The target is an HTH merR-type domain-containing protein from Entotheonella.

Target sequence: MLSDDHPSFTISTIASILDIHPQTLRLYERRGFVTPARSKGNNRMYSWRDVQTIRLIVYLTRERGVNLAGVELILGTQRKIDALQHDIERLRQRIIEYAQRTVAVPQATRAVAKIGARALVKVQAPSP

Starting binder: MKNKSLSFLEWLLKLLEYFGEKYKEKEKSIFEDFITDGISPSEFVKAFDKLEKELEKALKEFEKAFDNFPKADREE

Backbone model:
């Protein structure tokens, strides 16, 4: 469930796979584009999500000619979107929890009373 | 079971999901324009700031609708 964020790759592995110089990866870290974890030996360890971010940076710079200022703007919007998605999810949870409290107290009582007053005399109880 | 409160909350959840999806499509369009050099970095920032502000404002309206809904009718 969190495997995409698990630190898995060394700087040398990423540099080789993506055909970029390790100094370029250090520049990306310095610019805040990626924030790799550190191993016990204090070596940079990149997650799969970090690799995907680096691949995007390489694509934008090499294939589309986007400079690093443009890359910074694109990655910045991803962070803003993530923050807004978290806010949306928190609101959804508040609404769900409120609905559950409302159903558990007044509707459960009303449904039981209605069944007891009419349905249980001659009608089988509804399944759920 | 007559539950206008629950129907409203379900409607609000669906509307919030729809709004989130529309926002994502607009963002994707802005990214595509920027990547293909259809807009400048300055134009990208302005377009994104506008969309972000619209989303924040709409999210606040969703929160307000939820906060004002049935708490005025229900007392604990």
């Amino acid at each position: 469930m969190l495997s995409d964020d698990h630190p898995s790759f060394t700087i040398s592995t990423i540099a080789s796979i993506l055909d970029i110089h390790p100094q370029t990866l250090r520049l990306y870290e310095r610019r805040g584009f990626v924030t790799p974890a550190r191993s016990k030996g204090n070596n940079r360890m990149y997650s799969w999500r970090d690799v995907q971010t680096i691949r995007l940076i390489v694509y934008l710079t090499r294939e589309r000619g986007v400079n690093l200022a443009g890359v910074e703007l694109i990655l910045g919007t991803q962070r803003k979107i993530d923050a807004l998605q978290h806010d949306i999810e928190r609101l959804r949870q508040r609404i769900i929890e409120y609905a559950q409290r409302t159903v558990a107290v007044p509707q459960a009582t009303r449904a039981v009373a209605k069944i007891g007053a009419r349905a249980l005399v001659k009608v089988q109880a509804p399944s759920p | 079971m007559k539950n206008k409160s629950l129907s409203f909350l379900e409607w609000l959840l669906k509307l919030l999901e729809y709004f989130g999806e529309k926002y994502k499509e607009k963002e994707k369009s802005i990214f595509e324009d920027f990547i293909t050099d259809g807009i400048s970095p300055s134009e990208f920032v302005k377009a994104f700031d506008k969309l972000e502000k619209e989303l924040e404002k709409a999210l606040k309206e969703f929160e307000k609708a939820f906060d004002n809904f049935p708490k005025a009718d229900r007392e604990e």

All structures and outcomes here are computed predictions, not experimental measurements.

What does Glu27→Phe/Phe44→His/Leu59→Tyr do to the binder? Glu27 grazes the target's Ile81, Phe44 rests on its Ile74 and Thr77, and Leu59 meets its Asp87 and Ile88.

Result: Predicted binding is weaker, with no reliable pose. Polar histidine may suit Ile74 poorly, though any of the substitutions could be responsible.

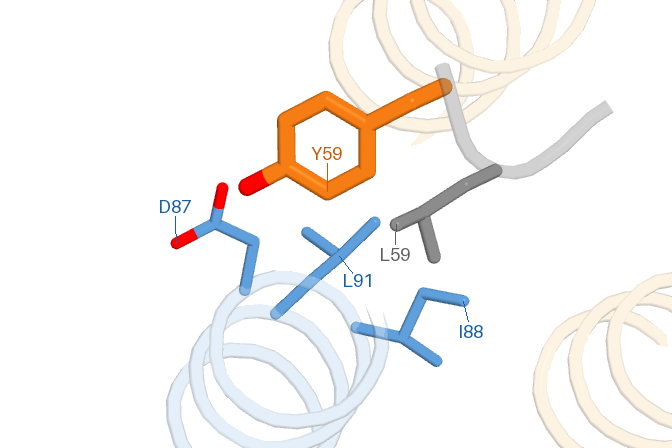
Leu59→Tyr near Asp87, Ile88 and Leu91, with the old side chain gray, the new one orange and target residues blue. The close-ups each come from a single predicted structure, whose polar contacts are dashed; the discussion ignores those that don't recur across predictions.

How does Leu6→Ile/Tyr23→Arg/Phe31→Asp fare? Leu6 touches the target's Val103 and Phe31 its Ile74, while Tyr23 has no consistent partner.

Result: The candidate has weaker predicted binding and cannot be placed confidently. Putting a charge where a ring met hydrophobic Ile74 is one plausible cost.

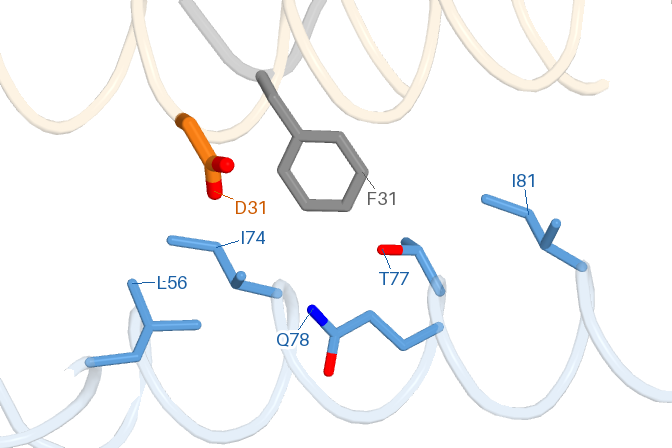
Phe31→Asp overlaid near target Leu56, Ile74 and Gln78.

What about Leu6→Val/Glu27→Met/Phe34→Ile? Leu6 sits against the target's Val103, Glu27 skims its Ile81, and Phe34 covers its Gly70 and Ile74.

Result: Binding is predicted to weaken, and the arrangement is uncertain. The smaller valine and isoleucine may fall short of the target's surface.

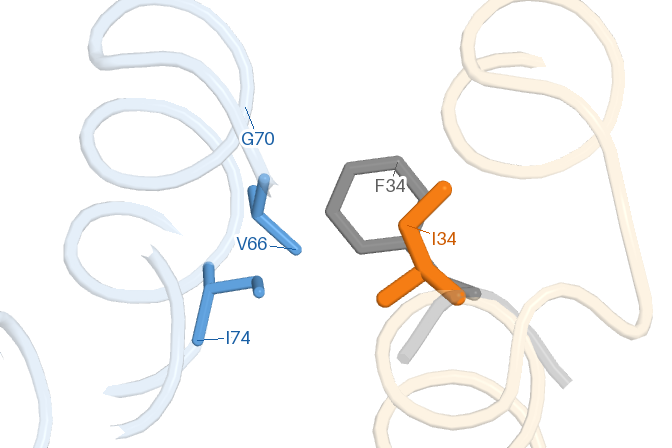
Phe34→Ile overlaid near target Val66, Gly70 and Ile74.

How does the binder respond to Leu13→Met/Ile35→Met? Leu13 nestles against the target's Arg92, Ile95 and Ile96, and Ile35 leans on its Arg64.

Result: Predicted binding is weaker, and no dependable pose emerges. Methionine is hydrophobic too, but its flexibility may make it a poorer anchor.

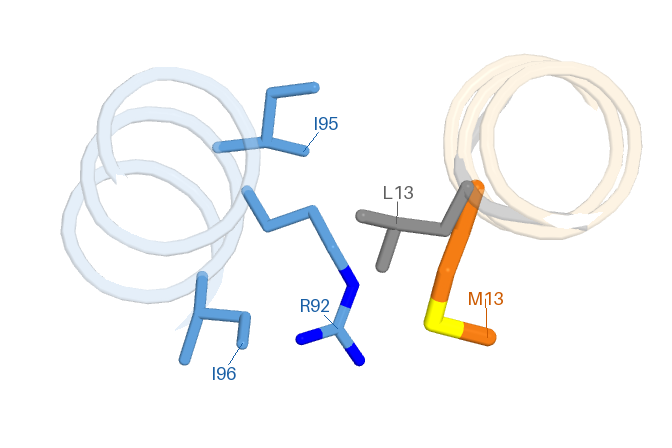
Leu13→Met overlaid near target Arg92, Ile95 and Ile96.

What happens with Ile35→Gly alone? This removes the binder side chain lying against the target's Arg64.

Result: Predicted binding weakens, leaving the binder's placement unclear. Glycine offers nothing to pack with and tends to loosen helices, and either effect could matter.

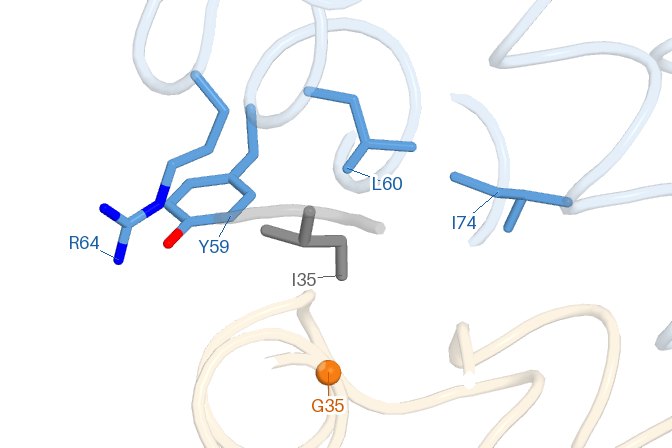
Ile35→Gly overlaid near target Tyr59, Leu60 and Arg64.

Does Arg74→Val make a difference? This residue, near the binder's C-terminus, only brushes the target's Tyr98.

Result: Predicted binding is about the same, so the starting design remains the baseline. The pose shifts, Val74 meets the target's Tyr98 and Thr102, and binder Glu52 reaches target Ile81. Extra contacts do not necessarily add up to an advantage.

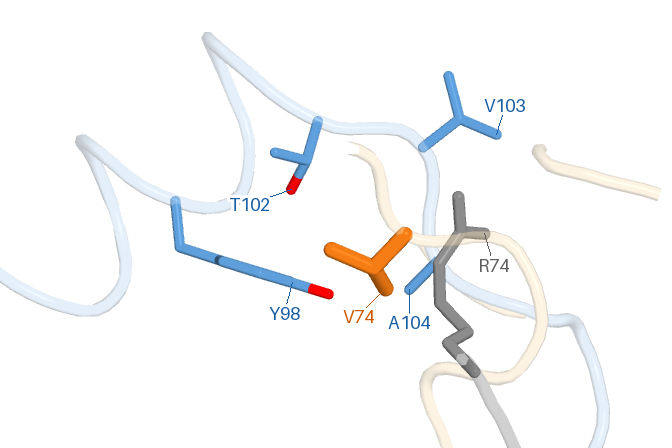
Arg74→Val overlaid near target Tyr98 and Thr102.

What comes of Met1→Lys/Leu6→His/Leu12→Ser? Met1 makes no lasting contact, while Leu6 and Leu12 lie on the target's Val103 and Ile95, respectively.

Result: Weaker binding is predicted, without a trustworthy pose. Polar replacements for the leucines probably erode the first helix's hydrophobic face.

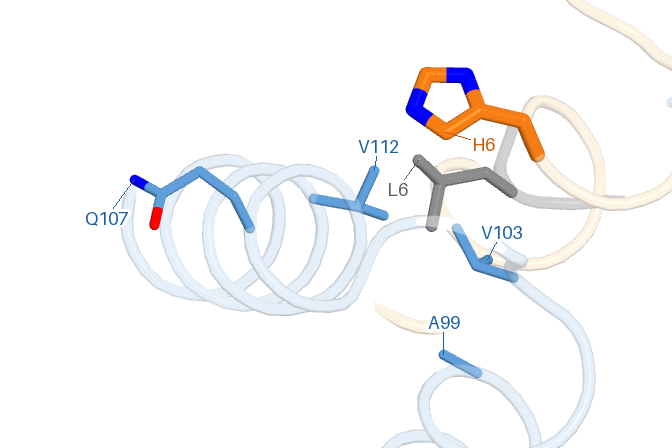
Leu6→His near target Ala99 and Val103.

Where does Tyr23→Glu/Phe62→Tyr lead? Tyr23 has no regular contact with the target, and Phe62 only grazes target Leu91.

Result: Predicted binding is weaker, and the model cannot settle on a pose. Such sparse original contacts do not explain the loss.

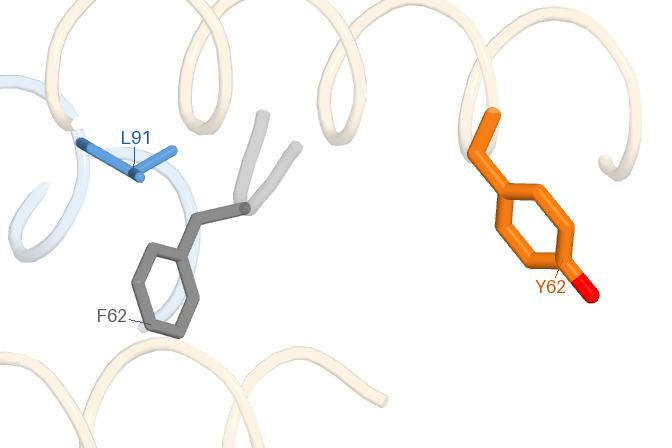
Phe62→Tyr overlaid near target Leu91.

What is the effect of Leu13→Ile/Pro41→Val? Leu13 contacts the target's Arg92, Ile95 and Ile96, while Pro41, in the binder's second helix, just reaches target Leu73.

Result: Predicted binding is stronger, and this candidate becomes the baseline. Ile13 keeps the same partners, while Val41 packs against the target's Val66 and Ile74. The pose shifts, bringing binder Leu15 to target Leu120 and binder Phe31 to target Gln78. The target's Arg94 loses its contact with binder Phe66 and its salt bridge to binder Asp67. Valine's fit against hydrophobic neighbors may help, but neither substitution is tested alone.

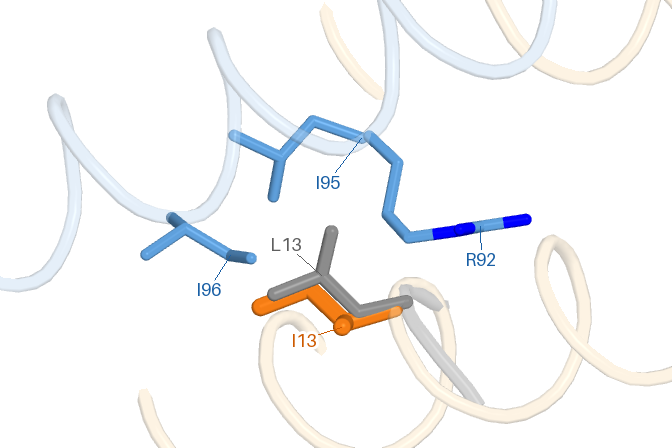
Leu13→Ile overlaid near target Arg92, Ile95 and Ile96.

What does Glu27→Asn do? In the new baseline, Glu27 hydrogen-bonds to the target's Gln85 and lies near its Asp82, which is also negative.

Result: Binding is predicted to be stronger, and Asn27 is carried forward. It has no stable contact itself, so relief of charge repulsion likely outweighs the lost hydrogen bond. Elsewhere, binder Asp37 forms a salt bridge with target Arg64 and binder Val45 meets target Ile74, while binder Leu6 leaves target Ala99.

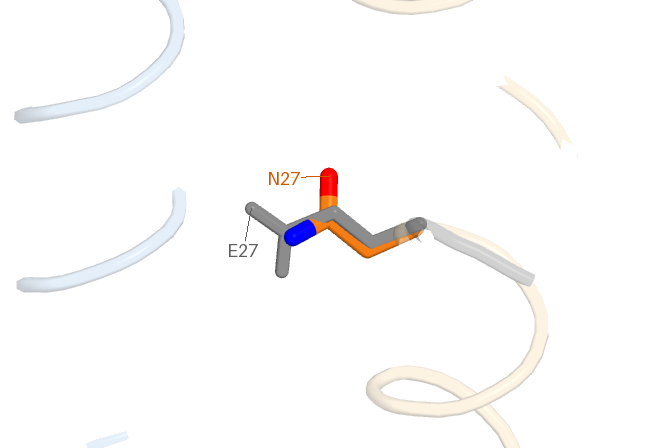
Glu27→Asn overlaid, with no target residue close enough to draw.

How about Ile35→Tyr/Pro70→Val/Asp73→Met? Ile35 now rests on the target's Tyr59 and Pro70 on its Val105, while Asp73 lacks a steady partner.

Result: Stronger predicted binding makes this the baseline. Tyr35 spans the target's Leu56 and Tyr59. Val70 settles on target Tyr98, which binder Lys71 leaves, and Met73 brushes the target's Tyr98 and Thr102. Binder Asn27 also gains a hydrogen bond to target Gln78. Broader nonpolar coverage may explain the gain, though the credit cannot be divided.

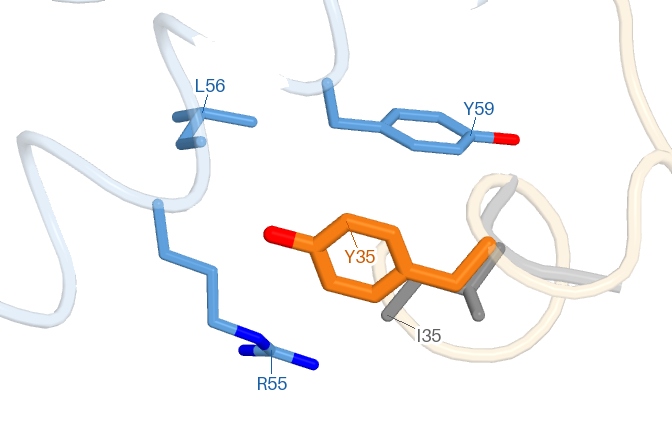
Ile35→Tyr overlaid near target Arg55, Leu56 and Tyr59.

What follows from Glu17→Asp/Asp49→Ile/Leu55→Thr? Glu17 forms a salt bridge with the target's Arg92, Asp49 skims its Thr77, and Leu55 lies across its Ile81, Leu84 and Gln85.

Result: Predicted binding is weaker. Asp17 keeps the salt bridge, but Ile49 has no steady contact and Thr55 retains only target Leu84. In a shifted pose, the target's Ile81 trades binder Leu51 and Glu52 for Tyr23, and binder Asn27 loses its hydrogen bond. Threonine may be too short and polar for this patch.

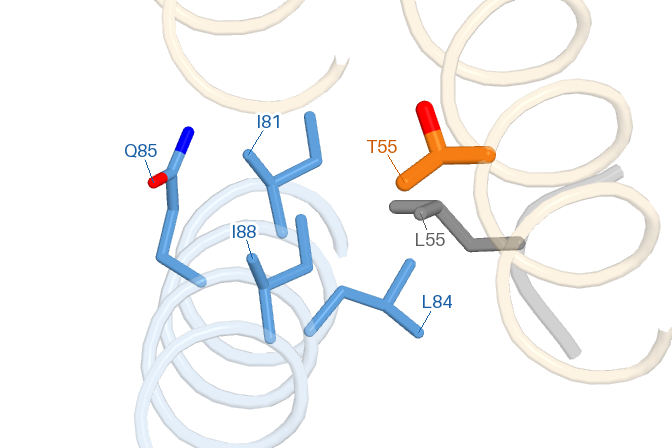
Leu55→Thr near target Ile81, Leu84 and Gln85.

And Leu16→Ile/Glu52→Ala/Leu55→Thr? Leu16 touches the target's Leu91 and Arg92, Glu52 its Lys80 and Ile81, and Leu55 its Ile81, Leu84 and Gln85.

Result: This candidate is predicted to bind more weakly. Ile16 keeps its partners, but Ala52 holds only target Lys80 and Thr55 only target Leu84. The pose shifts, again bringing binder Tyr23 to target Ile81 and breaking the hydrogen bond from binder Asn27. The recurring pattern implicates the shared Thr55 without isolating it.

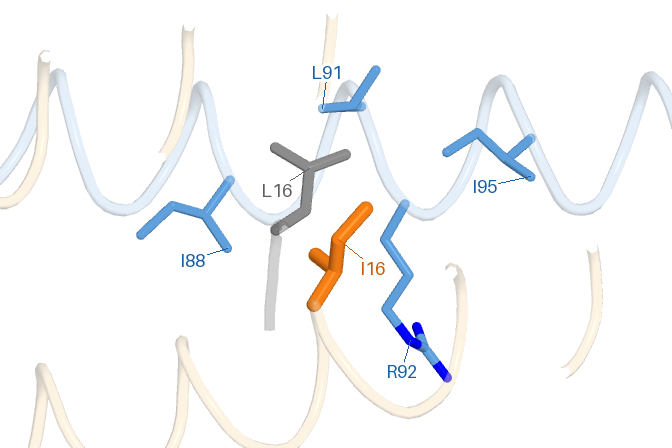
Leu16→Ile near target Leu91 and Arg92.

What does Asp49→Ile do by itself? The binder's aspartate makes only glancing contact with target Thr77.

Result: Predicted binding is much weaker. Ile49 touches that threonine just as lightly. The binder's Met1, Phe8 and Trp11 gain contacts toward the target's C-terminus, while its Asn27 loses the hydrogen bond to target Gln78. These changes do not readily explain so large a drop.

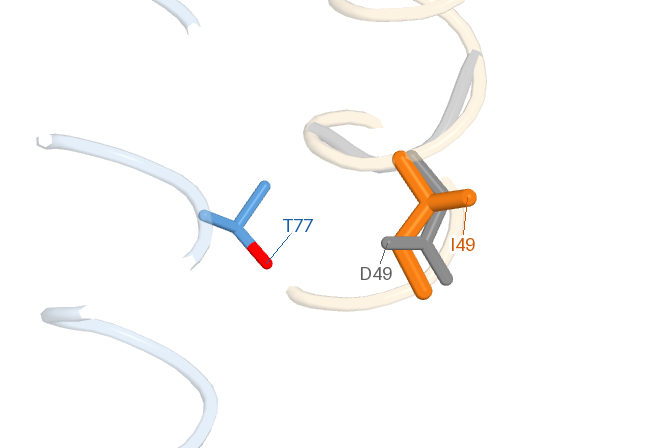
Asp49→Ile overlaid near target Thr77.

What happens with Gly20→Gln/Phe48→Leu/Asp49→Ile? Gly20 barely reaches the target's Ile88, Phe48 lies on its Gln78 and Ile81, and Asp49 grazes its Thr77.

Result: Predicted binding is stronger, and all three substitutions enter the baseline. Gln20 packs against target Ile88 and hydrogen-bonds to target Glu89. Leu48 keeps only target Ile81, and Ile49 remains peripheral. Since Ile49 alone is costly, the gain presumably depends on Gln20, Leu48 or both. Glutamine suits its site, offering a nonpolar stem and a polar tip.

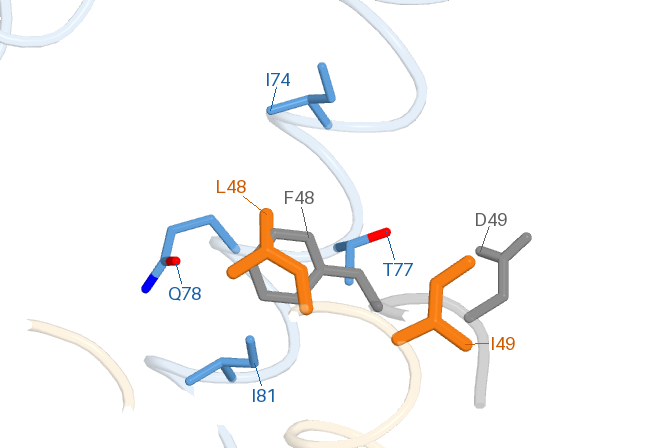
Phe48→Leu/Asp49→Ile near target Thr77, Gln78 and Ile81.

How does Val45→Leu/Glu52→Ala fare? Val45 sits against the target's Ile74, and Glu52 against its Lys80 and Ile81.

Result: Predicted binding is far weaker, with no credible pose. Leucine may crowd its site, while alanine gives up reach and a negative charge beside a target lysine.

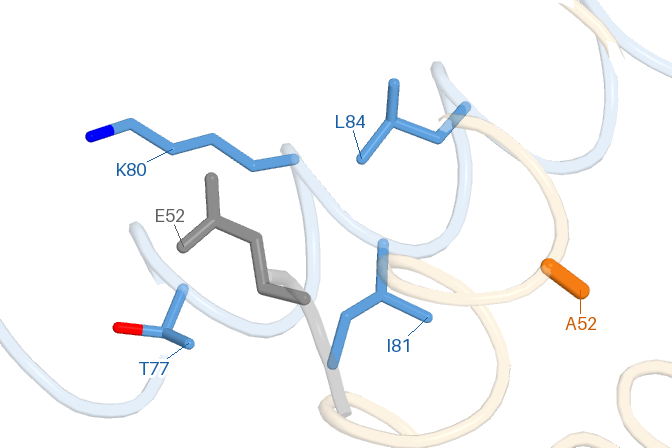
Glu52→Ala overlaid near target Lys80 and Ile81.

The best design is the baseline completed by Gly20→Gln/Phe48→Leu/Asp49→Ile. Its predicted binding is far stronger than the starting binder's, and its interface is modelled with confidence.

Final binder: MKNKSLSFLEWLIKLLEYFQEKYKEKNKSIFEDFYTDGISVSEFVKALIKLEKELEKALKEFEKAFDNFVKAMREE

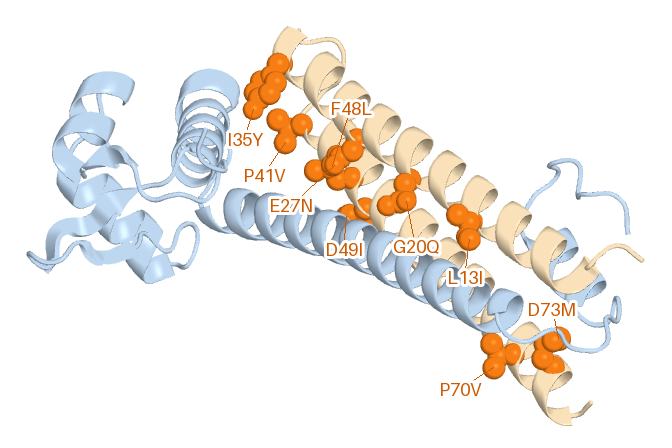
The final complex, with the target pale blue, the binder pale orange and side chains that differ from the start as orange spheres.

The predictions favor hydrophobic coverage from both binder helices. In the first, Leu6, Leu9, Leu12, Ile13 and Leu16 follow the target from Val103 back to Leu91, and aromatic Phe31, Phe34 and Tyr35 cover its Leu56, Tyr59 and Leu60. In the second, Val41, Phe44 and Val45 meet the target's Val66 and Ile74. Leucines 48, 51, 55 and 59 line its Ile81, Leu84 and Ile88, while Phe66, Phe69 and Val70 gather around its Tyr98.

Polar groups are favored where they complement the target: binder Glu17 with Arg92, Asp37 with Arg64, Gln20 with Glu89, and neutral Asn27 with Gln78. The predictions argue against a negative charge near target Asp82, glycine at binder position 35, and Asp49→Ile on its own. Less certainly, because these substitutions come in groups, they also discourage shortening binder Glu52 or Leu55 and putting polar side chains on the hydrophobic face.